The target is L-dopachrome isomerase from Alphaproteobacteria.

Target sequence: MPYLTVYTNVEAEDMTRLSELAAELTAKVLHKPVSYVVTNFIYNEAMAFGGKAQNKGALVELKSIGLGDKDKFVAEITAFLSEKLQISNTQNIAIALTDAPAPYTACAGRTFG

Starting antibody Fv, with heavy (HC) and light (LC) chains each numbered sequentially: VH: QVQLVQSGAEVKKPGSSVKVSCKSSGGSIDKFLVSWVRQAPGQGLDWMGGIMDMLGFTAYAQKFQGRVTISADIFSNTAYMELNSLTSEDTAVYFCAREGTLAPPVFLAVWGQGTTVTVSS VL: QSALTQPPAVSGTPGQRVTISCSGSDSIDGDILFNWYQQFPGTAPKLLIYSNNKRPSVVPDRFSGSKSGTSASLAISGLQSEDEAEYYCAAFDYLKNVWVFGGGTQLTVL

Co-folded model of the target and the binder:
């Protein structure tokens, strides 16, 4: 079950549409059904990249039961966010990946373990 | 390991319905993607639909849309496929199959033994 | 008609290498992963290859899979009489949540 959160200090016109596109990308790259994916885009002006708040960027967190080809996911999500959020300096796209055990992952009031 | 045990063979008349069961003897069937696949005599594998019950998700192949209902019951650990308005072209072996793990990628790893449904007048 | 096309039949002799092709139509995504299933008469399909080229531990290493673009290939080396079966390629559409199966290939061992 991939749970994706994107924090950004870039104000996008349609965050709801970006969350849907990111779910499709996640499903494609992880080779999981898109119906398994939960995405969340959060605008937050109070972010600093390279220690500077004027730098535009994103912090990406993916928690998933299995990560698949993590290097491909990192490359694809970076390219997606660079394009969609107009972040030309990809050093400002930081990604944290967590391989979450099924017993500690849940939906519908139950764990997957 | 996980086994899928299906209900027995059925003989049906045209216009009737059939409900095939698929009981998991290990693992909670509702936590996994379960698919139904049929095979008419001398023909290939024909995907009918699938369910991921815990997430409330179902999908159906277009050719079966409106005639097939796929469900699961957590308490009996059983998945079901019901096919309505049967014709002789629905004569086939019906298989259930489950994804192997929740880790990527998805693939059909565990198969039931098959249930023969014969539709004749 | 299936988006995955297989030859209806192939044959080989014991000890030889045979390949079974699976051609994806223009509608097949180049990133899609191919699986292969083996089916003996009167039995359920058995997973042979997943993720293009990975084998379950119970499957002998003389079975191998490969992918090129939207096409896949199953290779069987050291062909044995017990390999005579029907072989299916398959792929999962992650956006539509549907499985696509090829039409199947009957392997005959001469």
């Amino acid at each position: 079950m991939p749970y994706l959160t994107v924090y950004t200090n870039v104000e996008a016109e349609d965050m709801t549409r970006l969350s849907e596109l990111a779910a499709e990308l996640t499903a494609k790259v992880l080779h999981k059904p898109v119906s398994y994916v939960v995405t969340n885009f959060i605008y937050n002006e109070a972010m600093a990249f390279g220690g500077k708040a004027q730098n535009k960027g994103a912090l990406v967190e993916l928690k998933s039961i299995g990560l698949g080809d993590k290097d491909k996911f990192v490359a694809e999500i970076t390219a997606f966010l660079s394009e969609k959020l107009q972040i030309s300096n990809t050093q400002n796209i930081a990604i944290a990946l967590t391989d979450a055990p099924a017993p500690y992952t849940a939906c519908a009031g139950r764990t997957f373990g | 390991q996980v086994q899928l045990v299906q209900s027995g063979a059925e003989v049906k008349k045209p216009g009737s319905s059939v409900k095939v069961s698929c009981k998991s003897s290990g693992g909670s069937i509702d936590k996994f993607l379960v698919s139904w696949v049929r095979q008419a005599p001398g023909q290939g594998l024909d995907w009918m639909g699938g369910i991921m019950d815990m997430l409330g998700f179902t999908a159906y192949a277009q050719k079966f849309q409106g005639r097939v209902t796929i469900s699961a019951d957590i308490f009996s650990n059983t998945a079901y496929m019901e096919l309505n308005s049967l014709t002789s072209e629905d004569t086939a072996v019906y298989f259930c199959a489950r994804e192997g793990t929740l880790a990527p990628p998805v693939f059909l790893a565990v198969w039931g033994q098959g249930t023969t449904v014969t539709v004749s007048s | 008609q299936s988006a995955l096309t297989q030859p209806p039949a192939v044959s080989g002799t014991p000890g030889q290498r045979v390949t079974i092709s699976c051609s994806g139509s223009d509608s097949i995504d180049g990133d899609i992963l191919f699986n292969w299933y083996q089916q003996f008469p009167g039995t359920a399909p058995k997973l042979l290859i997943y993720s293009n080229n990975k084998r379950p531990s119970v499957v002998p290493d003389r079975f191998s899979g490969s992918k090129s673009g939207t096409s896949a290939s199953l290779a069987i080396s050291g062909l044995q009489s017990e390999d005579e079966a029907e072989y299916y390629c398959a792929a999962f559409d992650y956006l539509k949540n549907v499985w696509v199966f090829g039409g199947g290939t009957q392997l005959t061992v001469l």

All structures and binding effects described here are computed predictions, not laboratory measurements.

## Two light-chain loops

What happens if we begin with LC L33->S + LC F92->Y, in CDR-L1 and CDR-L3? The pair is expected to help, and it becomes the working design.

Both positions keep their partners, target H31 and P33 respectively. Around them, HC P104 gains contact with target H31, LC Y94 with target P33, and LC L95 with target K28, while HC V106 loses a backbone hydrogen bond and LC D31 a salt bridge. The loops may settle more favorably, but neither substitution can be credited alone.

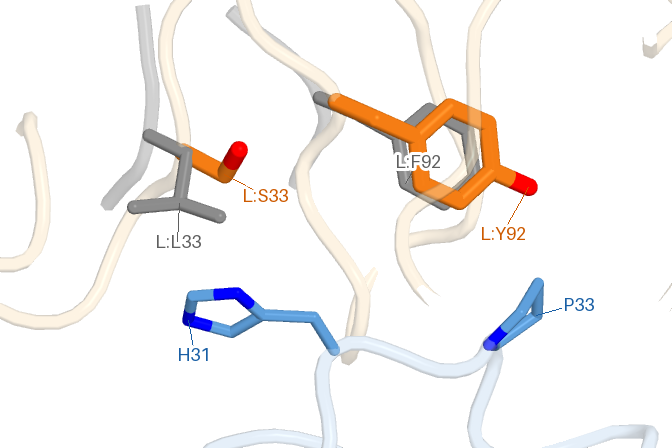
LC L33->S + LC F92->Y beside target H31 and P33, with old side chains gray, new ones orange and target residues blue. These views use one predicted model apiece and draw its polar contacts as dashes; the description keeps to bonds found in a majority of the models.

## Two heavy-chain acids

How does HC D30->F + HC E99->R fare? It is expected to hurt badly.

In the working design, HC D30 of CDR-H1 forms a salt bridge with target R110, and HC E99 of CDR-H3 hydrogen-bonds to target Y36. With both acids gone, the antibody cannot be placed reliably on the target. Either change could be responsible.

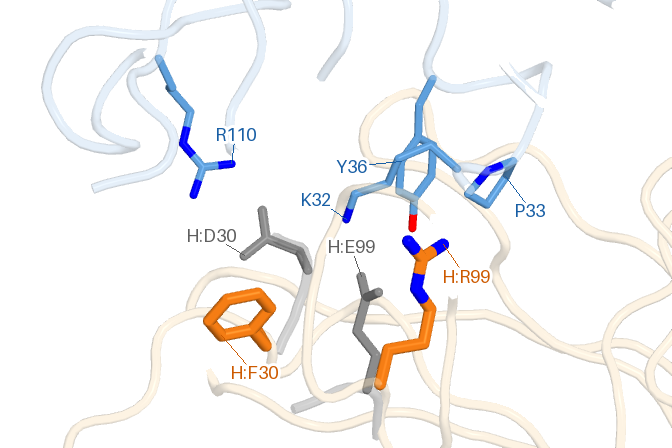
HC D30->F + HC E99->R laid onto the working design's pose, near target K32, P33, Y36 and R110.

## A tyrosine in CDR-H3

What about HC E99->Y by itself? This substitution is also expected to hurt severely.

No dependable binding arrangement emerges, and this time one position accounts for it. Tyrosine can form hydrogen bonds, but its bulky, neutral ring probably cannot reproduce the way glutamate accepts one from target Y36.

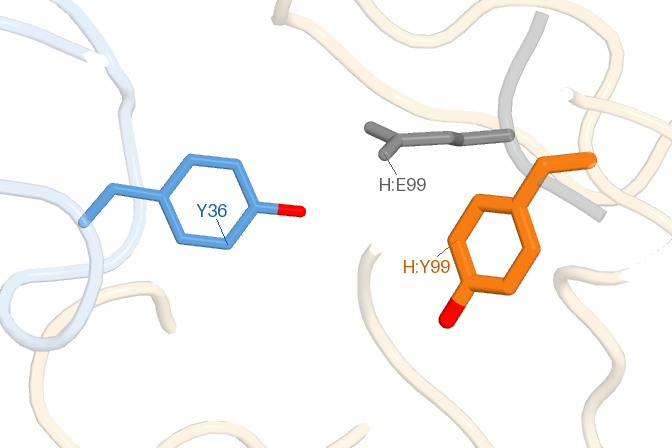
HC E99->Y beside target Y36.

## An arginine in CDR-L3

Which way does LC L95->R move the prediction? It is expected to hurt.

Leucine rests against target E24 and K28, whereas arginine only grazes E24 and makes no salt bridge with it. Charged residues have hydrocarbon stems, and those may be what leucine exploits. Contacts also shift elsewhere, including the loss of a salt bridge between LC D29 and target K28.

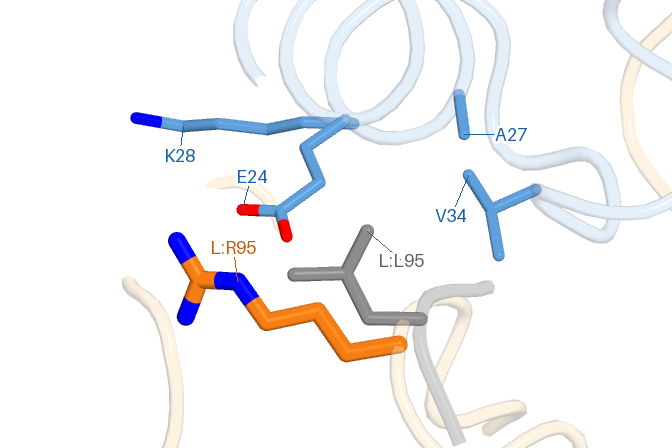
LC L95->R among target E24, A27, K28 and V34.

## A leucine in CDR-H2

What comes of trading a ring for a branched chain, with HC F57->L? The trade is expected to hurt.

Phenylalanine lies against target S35, and leucine touches both S35 and Y36. The contacts do not explain the decline, so an extra neighbor is no guarantee of improvement.

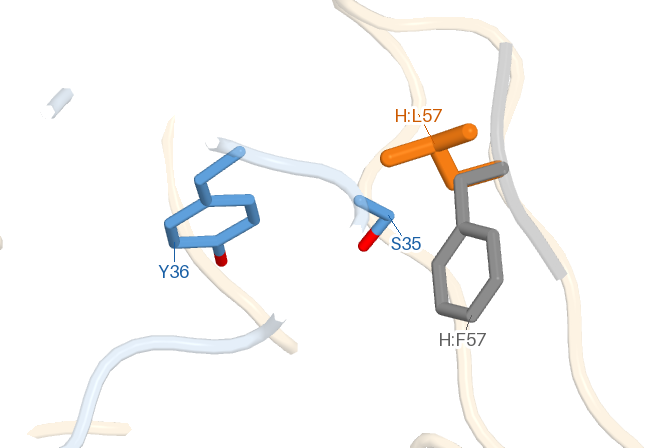
HC F57->L next to target S35 and Y36.

## Arginine with histidine

Suppose we change both third loops, with HC E99->R + LC L95->H? We should expect this to hurt greatly.

The placement of the antibody becomes uncertain. Losing the glutamate's hydrogen bond to target Y36 is a likely cause, which leaves us unable to judge histidine as a partner for target E24 and K28.

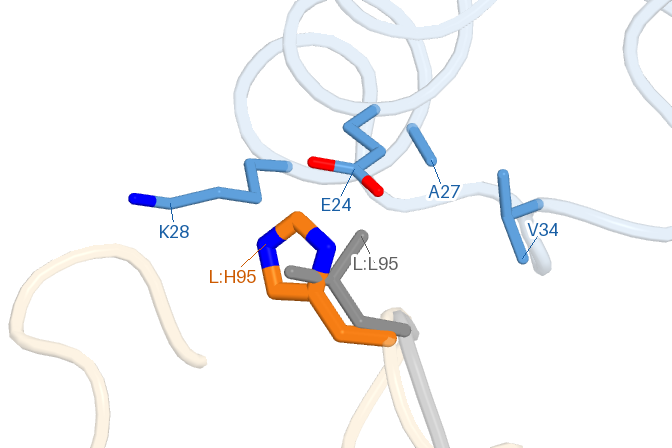
LC L95->H overlaid on the working design's pose, with target E24, A27, K28 and V34.

## Leucine with phenylalanine

And if the same positions take hydrophobic residues, HC E99->L + LC L95->F? Again, the pair is expected to hurt badly.

The prediction settles on no trustworthy complex. Leucine is near glutamate in size, but its side chain cannot hydrogen-bond to target Y36, which suggests that filling the space is not enough. The phenylalanine's share is unknown.

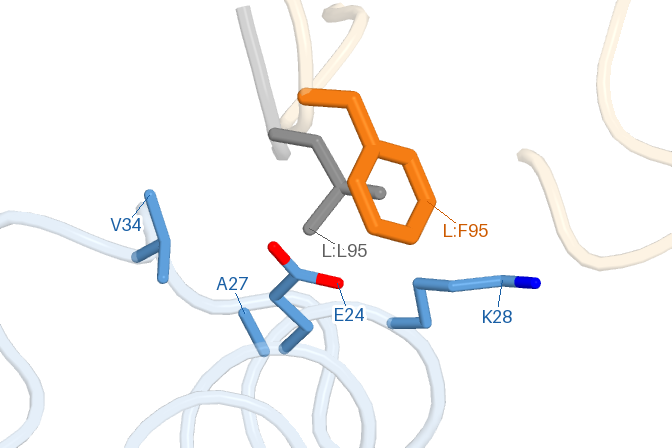
LC L95->F overlaid on the working design's pose, with target E24, A27, K28 and V34.

## A charge reversal in CDR-L1

Where does LC D31->K + LC L95->F take us? These substitutions are expected to hurt by a wide margin.

LC position 31 keeps its backbone hydrogen bond to target H31 and swaps a salt bridge with target K72 for one with E76. Phenylalanine touches target E24 and V34, where leucine touched E24 and K28, and HC P104 loses contact with target H31. These plausible exchanges do not readily explain so large a drop or assign it to either substitution.

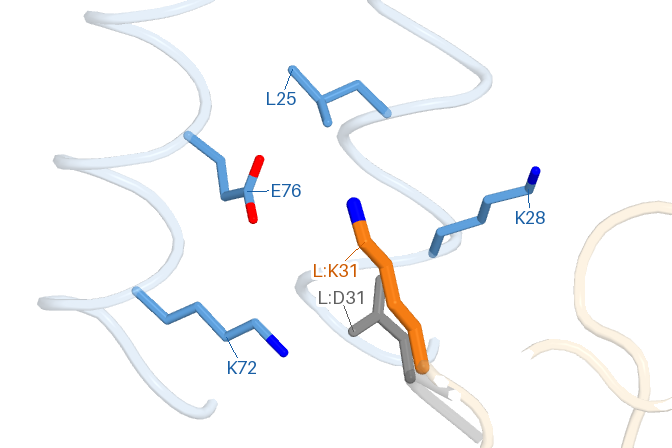
LC D31->K with target L25, K28, K72 and E76.

## Two heavy-chain leucines

What would you predict for HC L55->F + HC L102->D, in CDR-H2 and CDR-H3? Together they are expected to hurt severely.

HC L55 normally nestles against target M1, Y36 and C107, while HC L102 covers target I65 and F112 and makes a backbone hydrogen bond to K32. The new design has no reliable placement. A ring might crowd the first site, and burying a charge against the second would probably be costly.

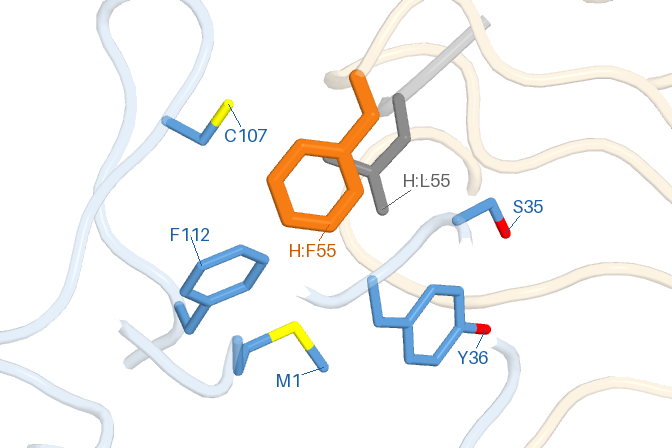
HC L55->F among target M1, S35, Y36, C107 and F112.

## A lysine in CDR-H1

Does HC K31->Y help or hurt? It is expected to hurt.

Tyrosine removes a positive charge close to target R110 and still lies against target F112. However, it gives up lysine's hydrogen bonds to the target backbone at T111 and G113. Those bonds apparently outweigh the repulsion.

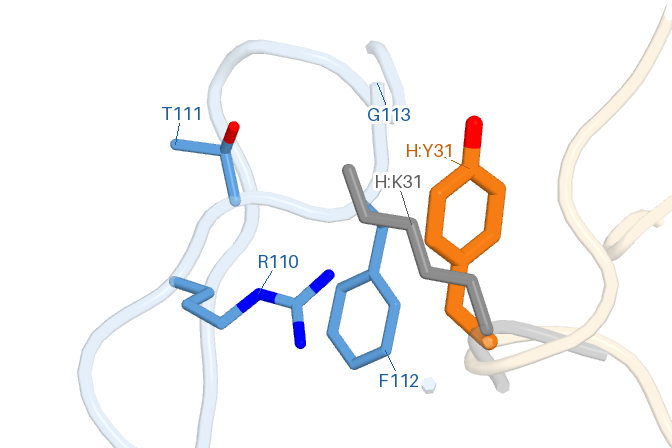
HC K31->Y near target R110, T111, F112 and G113.

## A glutamate in CDR-L3

What does LC N97->E do? It is expected to help, and it joins the working design.

Asparagine only brushes target P33, V34 and S35. Glutamate fits against all three and hydrogen-bonds to both the backbone and the side chain of S35. Its extra carbon probably brings a good acceptor within reach.

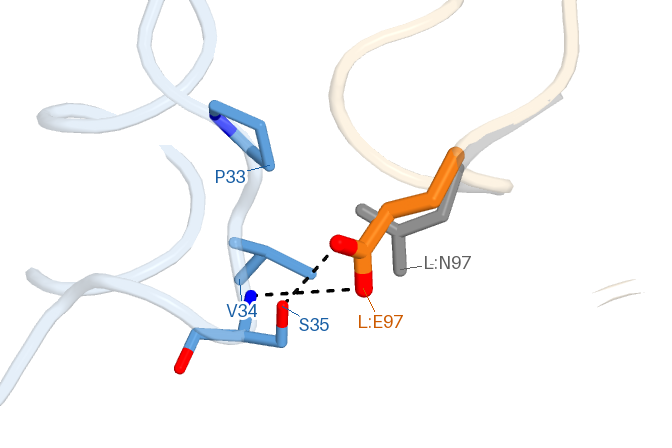
LC N97->E alongside target P33, V34 and S35.

## Threonine with glutamine

How about two polar replacements, HC L102->T + LC Y94->Q? They are expected to hurt greatly.

The leucine had covered target I65 and F112. The CDR-L3 tyrosine had spanned target A27, H31, K32 and P33, with a backbone hydrogen bond to V34. No convincing arrangement remains, perhaps because too much packing surface is lost, although we cannot separate the two effects.

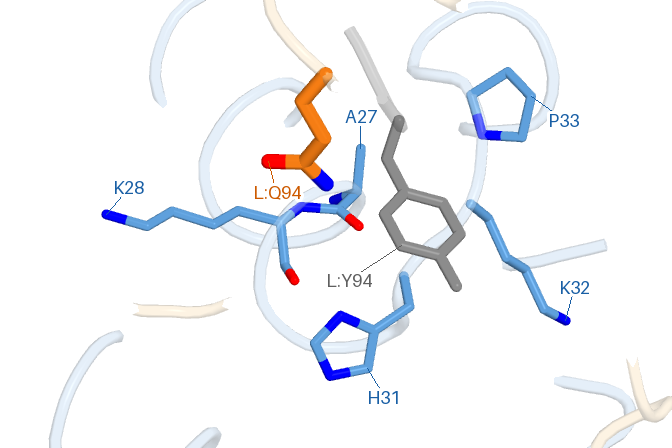
LC Y94->Q with target A27, K28, H31, K32 and P33.

## Glutamate with glutamine

What follows from HC A103->E + LC I32->Q, in CDR-H3 and CDR-L1? This combination is expected to hurt badly.

Alanine had skimmed target K32, I65 and G66, and glutamate now presses on hydrophobic I65. Glutamine loses isoleucine's faint contact with target H31, and other packing at target H31 and P33 disappears too. A poorly placed charge or altered loop shape could be the cause, so lightly touching positions are not necessarily free to change.

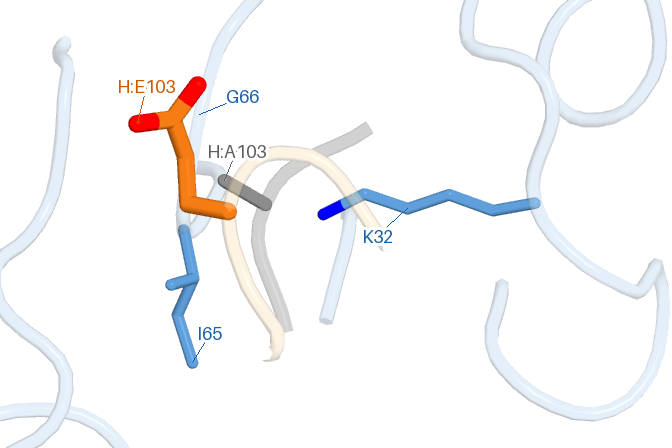
HC A103->E near target K32, I65 and G66.

## Isoleucine with phenylalanine

What if we try HC E99->I + LC Y92->F, which restores the starting residue at LC 92? The pair is expected to hurt severely.

As with every replacement of HC E99, the complex cannot be modelled with confidence. That points toward the lost bond to target Y36, though the change beside target P33 may contribute.

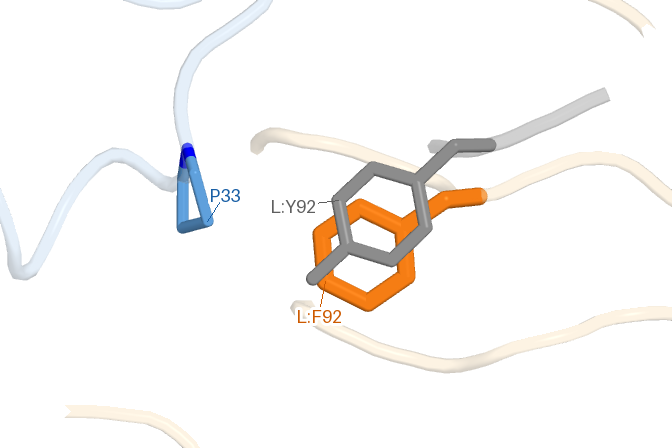
LC Y92->F beside target P33.

## Valine with leucine

How do HC F57->V + HC P104->L behave together? They are expected to help, and both enter the working design.

Valine keeps the contact with target S35. In CDR-H3, proline's packing against target H31, K32 and G66 gives way to a backbone hydrogen bond with K32. HC V106 and LC S51 gain hydrogen bonds to target H31, while LC D31 loses its bonds to target H31 and K72. Removing proline may free the backbone to pair with the target, but neither substitution is tested alone.

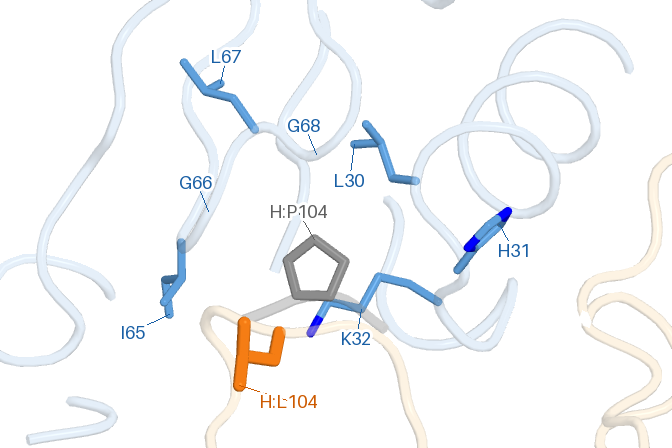
HC P104->L among target residues including H31, K32, I65 and G66.

## A valine in CDR-L3

What is the effect of shortening a side chain with LC L95->V? It is expected to make little difference, so the working design keeps leucine.

Valine holds on to target E24 and K28 but no longer reaches V34, which LC E97 now touches. LC D31 regains its salt bridge to target K72 as LC S51 loses its bond to target H31. A smaller nonpolar residue seems sufficient here.

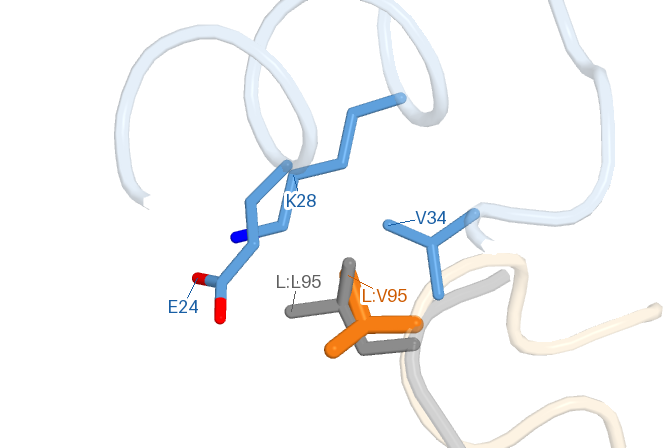
LC L95->V with target E24, K28 and V34.

## The resulting design

The best design carries HC F57->V + HC P104->L + LC L33->S + LC F92->Y + LC N97->E, which together are expected to help greatly relative to the start.

Its sequence: VH: QVQLVQSGAEVKKPGSSVKVSCKSSGGSIDKFLVSWVRQAPGQGLDWMGGIMDMLGVTAYAQKFQGRVTISADIFSNTAYMELNSLTSEDTAVYFCAREGTLALPVFLAVWGQGTTVTVSS VL: QSALTQPPAVSGTPGQRVTISCSGSDSIDGDISFNWYQQFPGTAPKLLIYSNNKRPSVVPDRFSGSKSGTSASLAISGLQSEDEAEYYCAAYDYLKEVWVFGGGTQLTVL

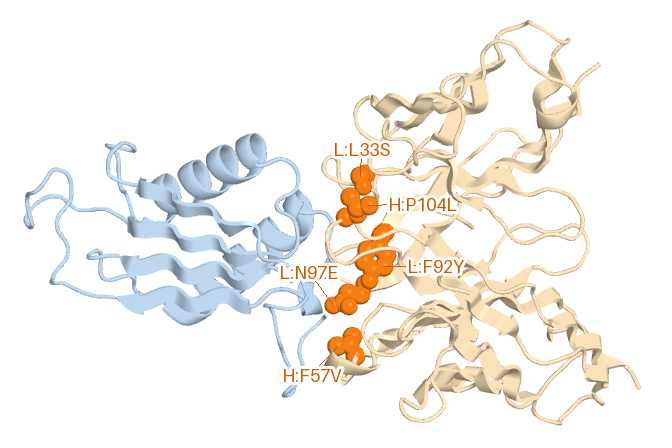
The whole final complex, with the target pale blue, the binder pale orange and side chains that differ from the start as orange spheres.

So what does this target want? Along its stretch from H31 to Y36, the predictions favor well-placed hydrogen bonds: glutamate at HC 99 for target Y36, glutamate at LC 97 for target S35, and a CDR-H3 backbone that pairs with target H31 and K32. At the target's C-terminus, they favor lysine over tyrosine at HC 31, with HC D30 retained opposite target R110.

The favored designs also keep leucines at HC 55 and HC 102 against hydrophobic target residues, tyrosine at LC 94, and a modest aliphatic residue at LC 95. Evidence for the first three comes only from paired substitutions, as does that for HC D30, HC V57, HC L104, LC S33 and LC Y92.

Above all, the predictions argue against replacing HC E99. They also disfavor arginine at LC 95, leucine at HC 57 and, less certainly, acidic side chains facing target I65 and F112.